The surface that the binder covered on its target, an RNA-binding S4 domain-containing protein from Alphaproteobacteria, comprised a helical face with several small side chains, neighbouring loops bearing positive charges, and a hydrophobic stretch near the C-terminus.

Target sequence: MTPPHPADAEPAHSGQERIRIDQWLWFARFYKSRSLAGRFCAATAIAINGSPVAKPNQSLRVGDIVVLPQGPWQRTVRVLALGTRRGPASEARQLYEEAASPVRRQDGPQWEPLLDDHS

Starting minibinder, 94 residues: ESEERKEAKREIKELVELIKKVAKEKGLDVSFEYDPYDGGDFVVSVMFNNLIINLFVIDDNLKLYARKKDENGRPLSPAQEVTYEELKRIIERQ

In silico complex, binder last:
Amino acid sequence: MTPPHPADAEPAHSGQERIRIDQWLWFARFYKSRSLAGRFCAATAIAINGSPVAKPNQSLRVGDIVVLPQGPWQRTVRVLALGTRRGPASEARQLYEEAASPVRRQDGPQWEPLLDDHS
Amino acid sequence: ESEERKEAKREIKELVELIKKVAKEKGLDVSFEYDPYDGGDFVVSVMFNNLIINLFVIDDNLKLYARKKDENGRPLSPAQEVTYEELKRIIERQ
Repeated sequence: MTPPHPADAEPAHSGQERIRIDQWLWFARFYKSRSLAGRFCAATAIAINGSPVAKPNQSLRVGDIVVLPQGPWQRTVRVLALGTRRGPASEARQLYEEAASPVRRQDGPQWEPLLDDHS
Repeated sequence: ESEERKEAKREIKELVELIKKVAKEKGLDVSFEYDPYDGGDFVVSVMFNNLIINLFVIDDNLKLYARKKDENGRPLSPAQEVTYEELKRIIERQ
């Protein structure tokens, strides 16, 4: 990580580094492969800062809040670090912290089908 | 490369061409983004009219997702997994 540049106080040049969400989910050991993480970004209610993820390559930064389903639970985690690799589980746990207690996923309203297959 | 993966690739090409055709015929907004993964897996992400469409090849299998979006491209729901034929009908009904 490059230290802040003291001569450059321009906020537009001080933007945080970013990682693809599918890569970060893989580094953090939520999924076994990047392609599987990408699929689940499309298939499930994974969200960054309250916005559903539209693409598996969507950017994630330190401090972001990620909401993801895991089994019967919904987890809310804060990104603590982007990581550089998929390391052992102890390293993966350092990439995030629980930002809220896990809650049991509840049955919500069913999404309206894109095709009406019963009428 | 397996026969399943070859077929999945052909189906994605057909869907991309169908989306382009419908968008042109009806004057609908469309954009595509290709994103490869390791092992020959990939996704084509499509913003098409009021839809977000994700066309995956993962582990030799076609995985297709669609959902509605707002005018700024923000998803309005989690995606629905759809079959090839369901997605064709969704595209053609735009």

Every structure and outcome was a computed prediction, with nothing measured in a lab.

The binder laid its four strands against the target's helix and loops, while a loop and its second helix met the target's Trp111, Leu114 and Leu115. Each candidate carried swaps in the binder and was compared with its parent, the best design up to then.

The first candidate was p.Tyr37Leu + p.Phe56Lys + p.Tyr65Asn. In the binder, Tyr37 had hydrogen-bonded to target Asp22, Phe56 had covered target Gly38, Arg39 and Ala42, and Tyr65 had hydrogen-bonded to that same arginine. If edited this way, the binder was predicted to bind far less strongly. No reliable bound arrangement emerged. Losing three aromatic rings probably stripped away much packing, though no single swap could be blamed.

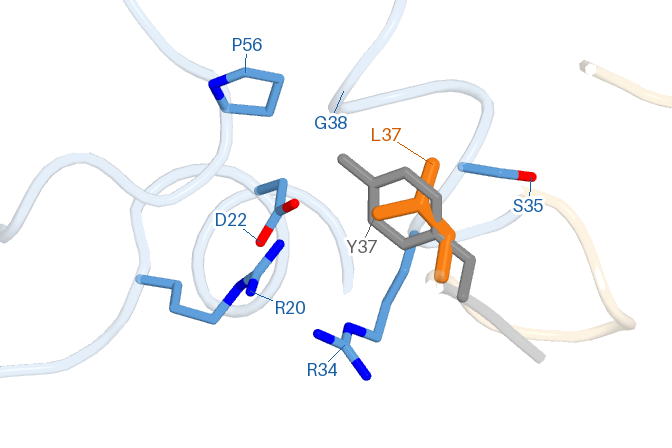
Binder p.Tyr37Leu is overlaid on the parent's pose, with the old side chain gray, the new one orange, and target residues including Asp22, Arg34 and Ser35 blue. Each close-up shows one of several predicted models, with close polar atoms joined by dashes; some don't hold up in repeat predictions, and the text doesn't count them.

In p.Ile58Trp + p.Arg93Phe, the isoleucine had rested against target Ser35 and Arg39, and the arginine against target Leu115. What the pair produced was much weaker predicted binding. The binder could not be placed with confidence, so crowding by tryptophan was only a guess.

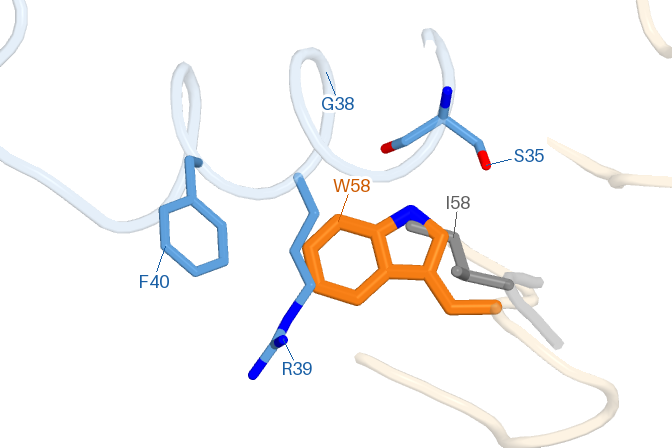
Binder p.Ile58Trp is overlaid on the parent's pose near target Ser35 and Arg39.

The loop swaps p.Arg74Ala + p.Ala79Leu replaced an arginine hydrogen-bonded to the backbone of target Gly50 and an alanine that grazed target Ala42 and Ala43. As for this candidate, it was modelled as binding far more loosely. Its position was uncertain, and either the missing bond or leucine's bulk might have been responsible.

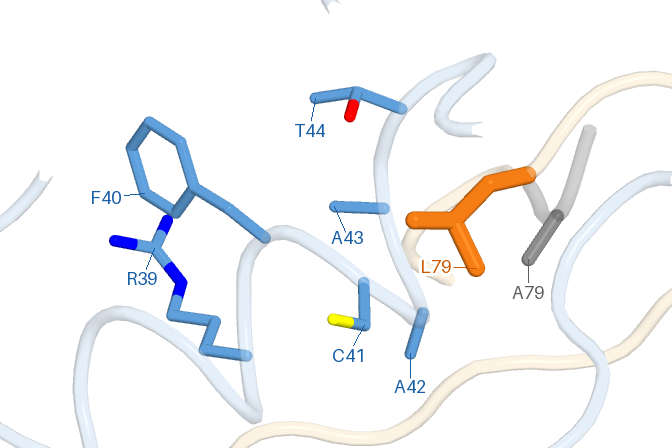
Binder p.Ala79Leu is overlaid on the parent's pose near target Ala42 and Ala43.

Next came p.Ser45Gly + p.Ile90Leu. The second-strand serine had brushed target Pro56, and the second-helix isoleucine had met target Leu114 and Leu115. If given these swaps, the binder was expected to bind much less strongly. There was no dependable complex to inspect, but glycine may have loosened the strand, or leucine may have fitted the hydrophobic patch poorly.

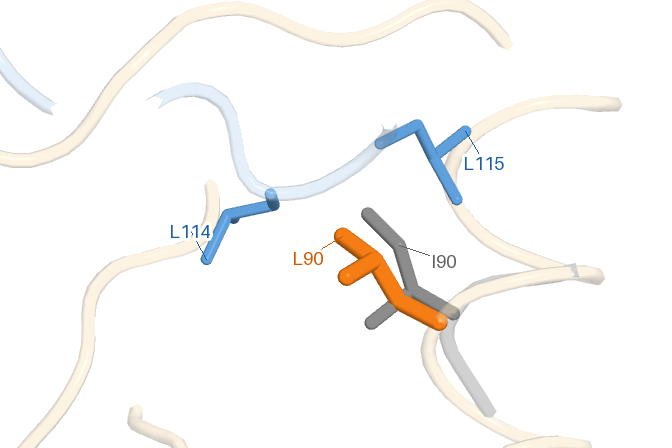
Binder p.Ile90Leu is overlaid on the parent's pose near target Leu114 and Leu115.

The candidate p.Ile58Leu + p.Ala79Tyr altered the third-strand contact with target Ser35 and Arg39 and the loop alanine beside target Ala42 and Ala43. What it produced in the prediction was far weaker binding. No clear bound position was found; possibly the ring lacked room, or the strand preferred isoleucine's branching.

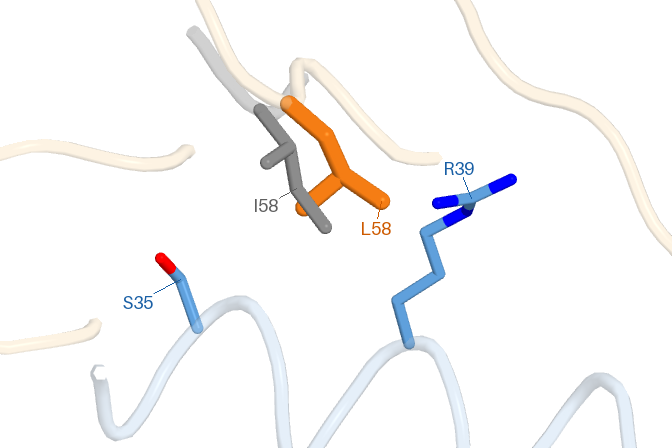
Binder p.Ile58Leu is overlaid on the parent's pose near target Ser35 and Arg39.

Before p.Pro78Tyr + p.Arg93Gln, the loop proline had lain against target Ala45 and Trp111, and the arginine against target Leu115. Regarding this pair, the computed hold on the target was much looser. The new contacts could not be trusted. Proline restricts the backbone, so its removal might have unsettled the loop, although the swaps were not separated.

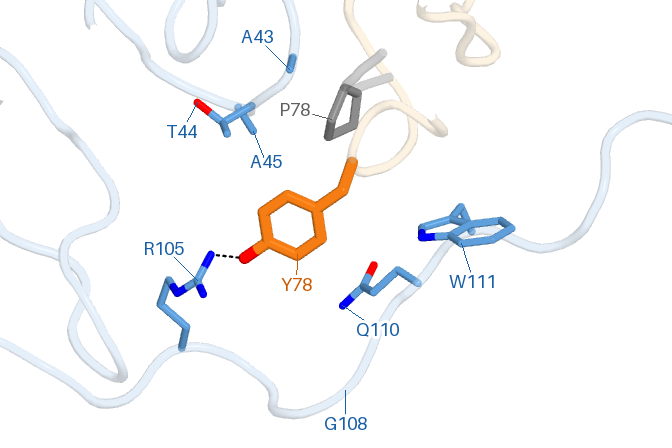
Binder p.Pro78Tyr appears with target Ala45 and Trp111.

The single swap p.Asn54Tyr changed a third-strand residue that had touched target Ala42. If this parent received it, binding was predicted to be far weaker. With no credible placement of the binder, the contacts offered no explanation. The starting design remained the parent.

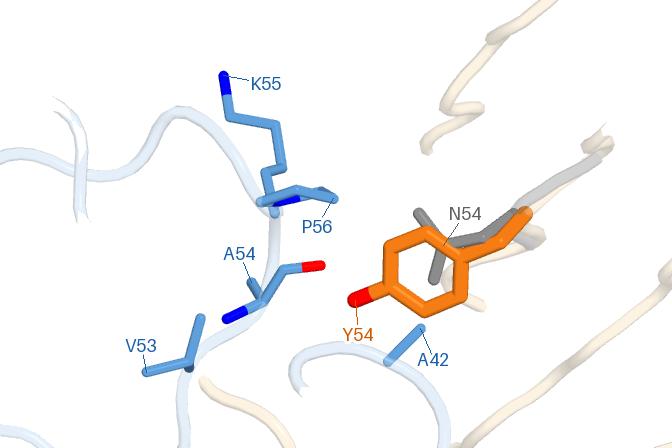
Binder p.Asn54Tyr is overlaid on the parent's pose near target Ala42 and Ala54.

In p.Lys13Ala + p.Glu33Asp, the first-helix lysine had made no lasting target contact, while the first-strand glutamate had formed a salt bridge with target Lys55 and a hydrogen bond to target Asn57. What these swaps produced was tighter predicted binding, and the candidate became the parent. Binder Asp33 lost the hydrogen bond but kept the salt bridge and packed against target Lys55, which binder Met47 now touched too. The shorter acid may have let the sheet settle closer, though a contribution from binder Ala13 could not be excluded.

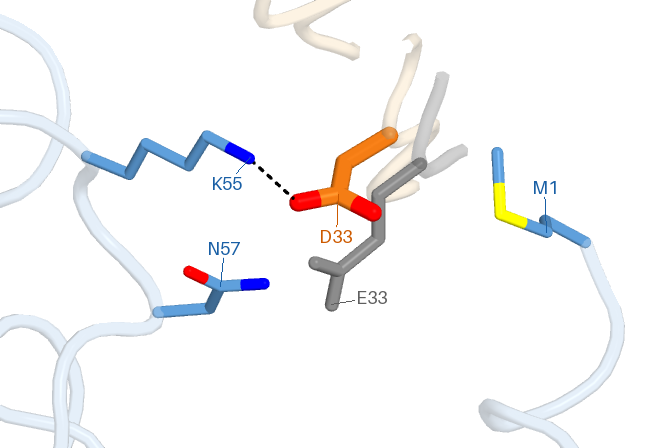
Binder p.Glu33Asp appears with target Lys55 and Asn57.

The swap p.Val43Met replaced a second-strand valine that had only skimmed target Pro56. As for this candidate, it was predicted to bind more loosely and was dropped. Methionine did pack against the proline, and hydrogen bonds elsewhere were both gained and lost. Those contacts did not clearly explain the decline.

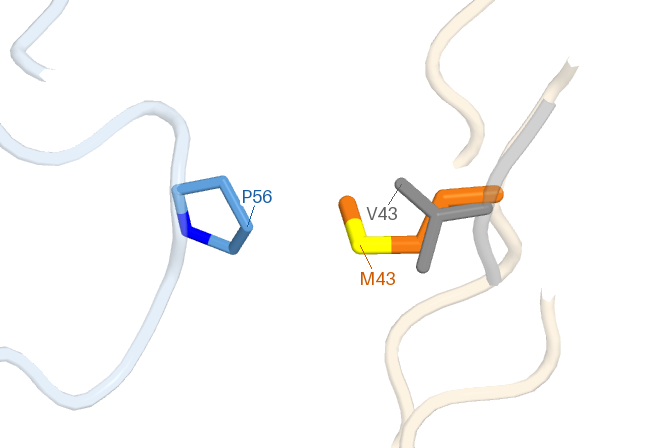
Binder p.Val43Met appears with target Pro56.

The pair p.Lys63Ile + p.Glu86Gln replaced a fourth-strand lysine close to target Arg39 and a helix glutamate at the edge of target Leu115. If so edited, the binder was expected to bind more strongly, and both swaps were carried forward. Binder Ile63 packed against target Arg39, and binder Gln86 against target Leu115. Isoleucine may have relieved repulsion between positive charges while offering a nonpolar surface to the arginine's hydrocarbon stem, though this candidate could not separate the swaps.

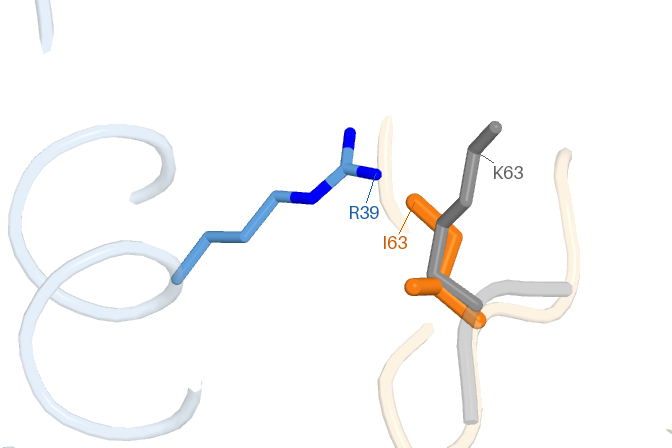
Binder p.Lys63Ile appears with target Arg39.

In p.Ala79Met + p.Gln86Met, the alanine had been sitting against target Ala43, and the glutamine against target Leu115. What the methionines produced was much weaker computed binding. No convincing complex resulted, and excess bulk at binder position 79 was one possible cause.

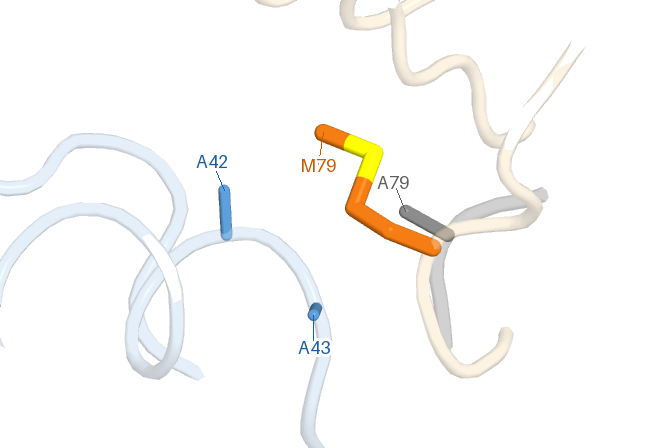
Binder p.Ala79Met appears with target Ala42 and Ala43.

The swap p.Ala79Phe changed only the alanine that lay against target Ala43. Regarding this candidate, the prediction was far looser binding. Its placement stayed unresolved, but here the loss belonged to one swap, suggesting that a ring could not fit between the loop and the target helix.

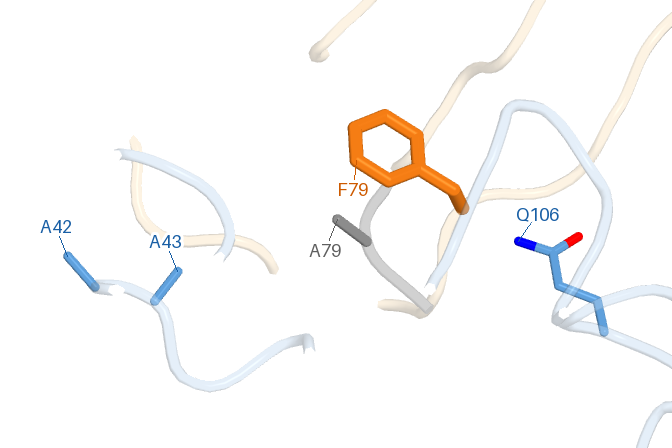
Binder p.Ala79Phe appears with target Ala42, Ala43 and Gln106.

Before p.Ile58Leu + p.Arg67Phe, the isoleucine had contacted target Ser35 and Arg39, and the fourth-strand arginine had hydrogen-bonded to the backbone of target Val53 and Ala54. If both were swapped, the binder was predicted to bind much less strongly. Leucine kept only the serine contact, while phenylalanine lay against target Thr44 and Ala54 without the backbone bonds. Binder Tyr37 also lost its bond to target Asp22. Nonpolar packing apparently failed to replace the polar links, though either swap could have contributed.

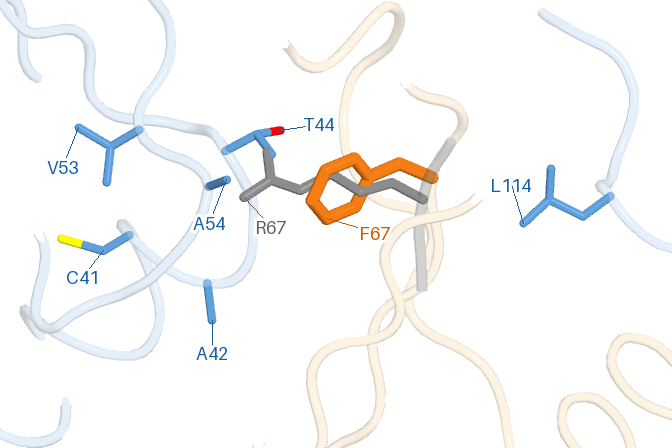
Binder p.Arg67Phe appears with target Thr44, Val53 and Ala54.

The candidate p.Ala79Val made a modest enlargement at the contact with target Ala43. What it produced was far weaker modelled binding. Valine still touched that alanine, but binder Asp33 and Asp35 lost the hydrogen bonds they made to target Asn57 in this parent, and binder Arg67 lost its bond to target Val53. Even a small branched group seemed enough to shift distant parts of the interface.

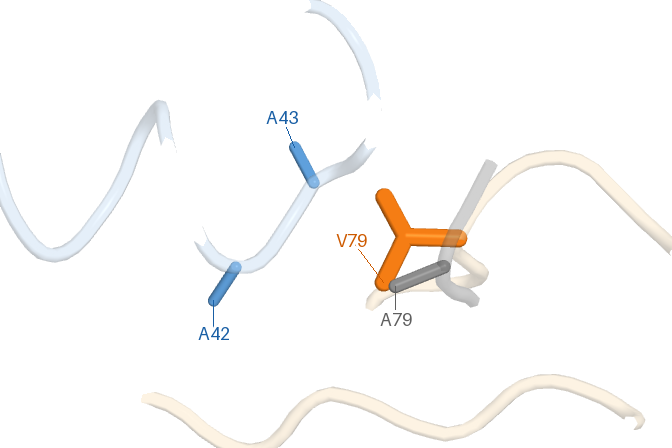
Binder p.Ala79Val appears with target Ala42 and Ala43.

Then p.Asn54Tyr was made in the current parent, where the asparagine again touched target Ala42. As for this candidate, it was predicted to bind more tightly, and it became the parent. Tyrosine spanned target Ala42 and Ala54 and hydrogen-bonded to the latter's backbone, while binder Arg67 gave up its own bond there. The same swap had been very costly in the starting design, so the intervening changes had perhaps seated the sheet in a way that accommodated the ring.

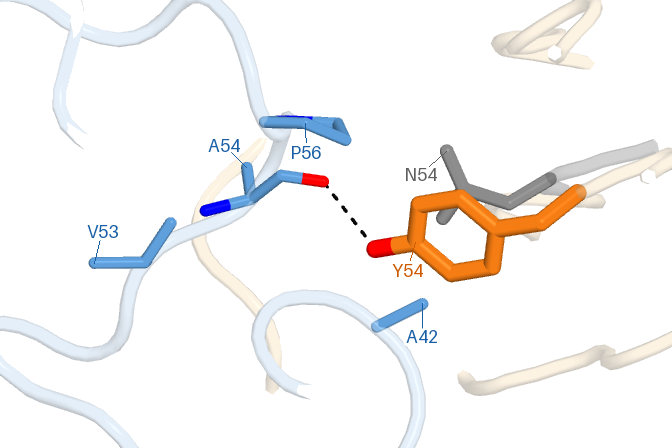
Binder p.Asn54Tyr appears with target Ala42, Val53 and Ala54.

The candidate p.Ile52Asn + p.Arg67Gln replaced a third-strand isoleucine resting on target Ala54 and the arginine bonded to the backbone of target Val53. If so changed, the binder was expected to bind far less strongly. No trustworthy arrangement emerged. Asparagine may have sacrificed nonpolar packing, or glutamine may have been too short to reach the backbone.

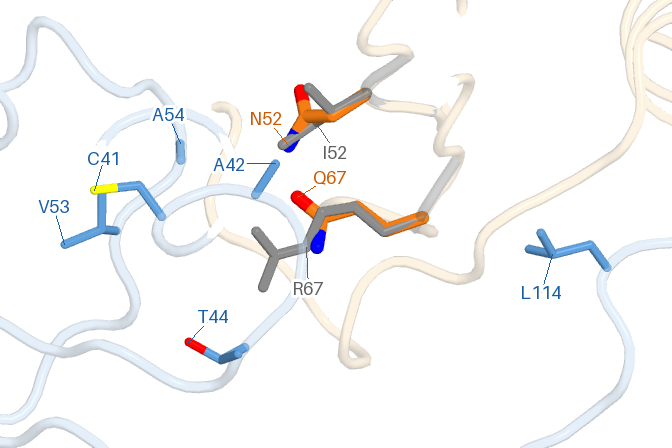
Binder p.Ile52Asn + p.Arg67Gln is overlaid on the parent's pose near target Val53 and Ala54.

In p.Glu4Arg + p.Ala79Ser + p.Glu92Leu, neither helix glutamate had made a persistent target contact, and the alanine had only grazed target Ala42 and Ala43. What the three produced was tighter predicted binding, and all were kept. Binder Ser79 hydrogen-bonded to the backbone of target Ala42 and packed against target Ala43, while the other new residues made no regular contact. A small hydroxyl plausibly suited this narrow space, although the other swaps, which made the binder less negative, might have helped.

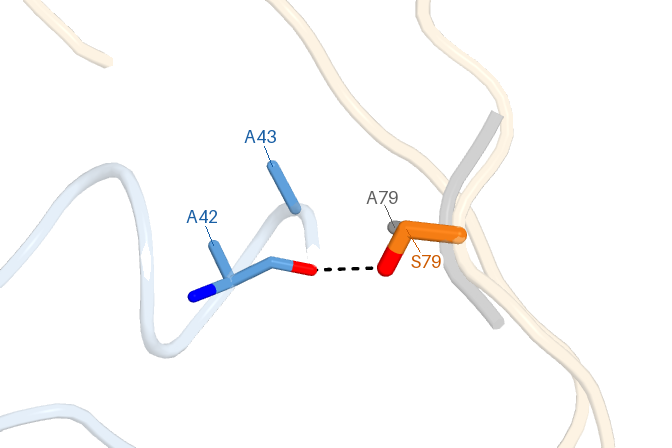
Binder p.Ala79Ser appears with target Ala42 and Ala43.

The swap p.Gln86Glu put back the original acid where glutamine had lain against target Leu115. Regarding this candidate, predicted binding was about the same as for the parent, which was retained. Glutamate packed against the same leucine, and the tie suggested that the earlier paired gain had owed more to binder Ile63.

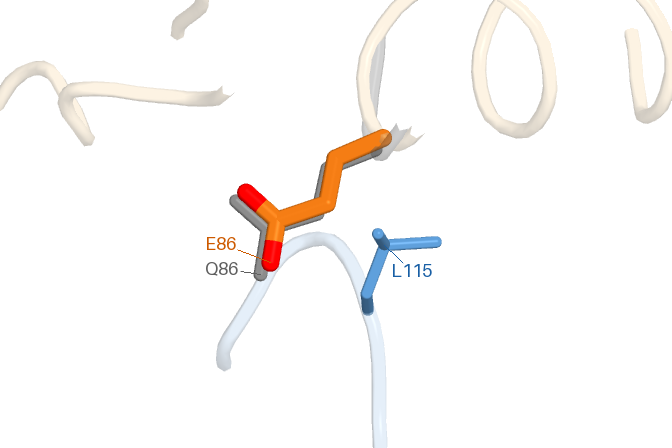
Binder p.Gln86Glu appears with target Leu115.

The best design overall carried p.Glu4Arg + p.Lys13Ala + p.Glu33Asp + p.Asn54Tyr + p.Lys63Ile + p.Ala79Ser + p.Glu86Gln + p.Glu92Leu. Its interface was modelled with confidence, and its predicted binding far exceeded that of the starting design.

Final sequence: ESERRKEAKREIAELVELIKKVAKEKGLDVSFDYDPYDGGDFVVSVMFNNLIIYLFVIDDNLILYARKKDENGRPLSPSQEVTYEQLKRIILRQ

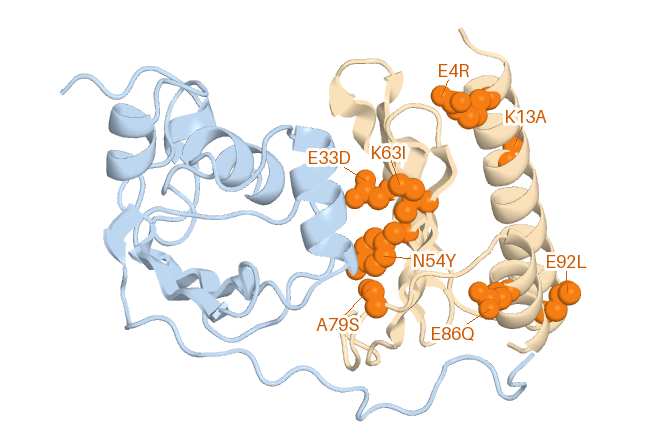
The final complex shows the target in pale blue, the binder in pale orange, and side chains that differ from the start as orange spheres.

The predictions favored acids at binder positions 33 and 35, facing target Lys55 and Arg20, with binder Tyr37 reaching target Asp22. Over the target helix they favored aromatic and branched nonpolar side chains, namely binder Phe56, Tyr65, Ile58 and Ile63, with no lysine beside target Arg39. Exposed target backbone was met by hydrogen-bonding side chains: binder Arg67, Ser79 and, only after earlier swaps, Tyr54. Binder Pro78 and Ile90 covered the target's hydrophobic C-terminal stretch, where binder position 86 accepted glutamine or glutamate.

What the predictions most clearly disfavored was bulk at binder position 79, where even valine was very costly; methionine at binder position 43 also hurt. Every candidate replacing binder Ile58, Arg67 or Arg93 fared far worse, though always alongside another swap, so keeping those residues was the cautious choice.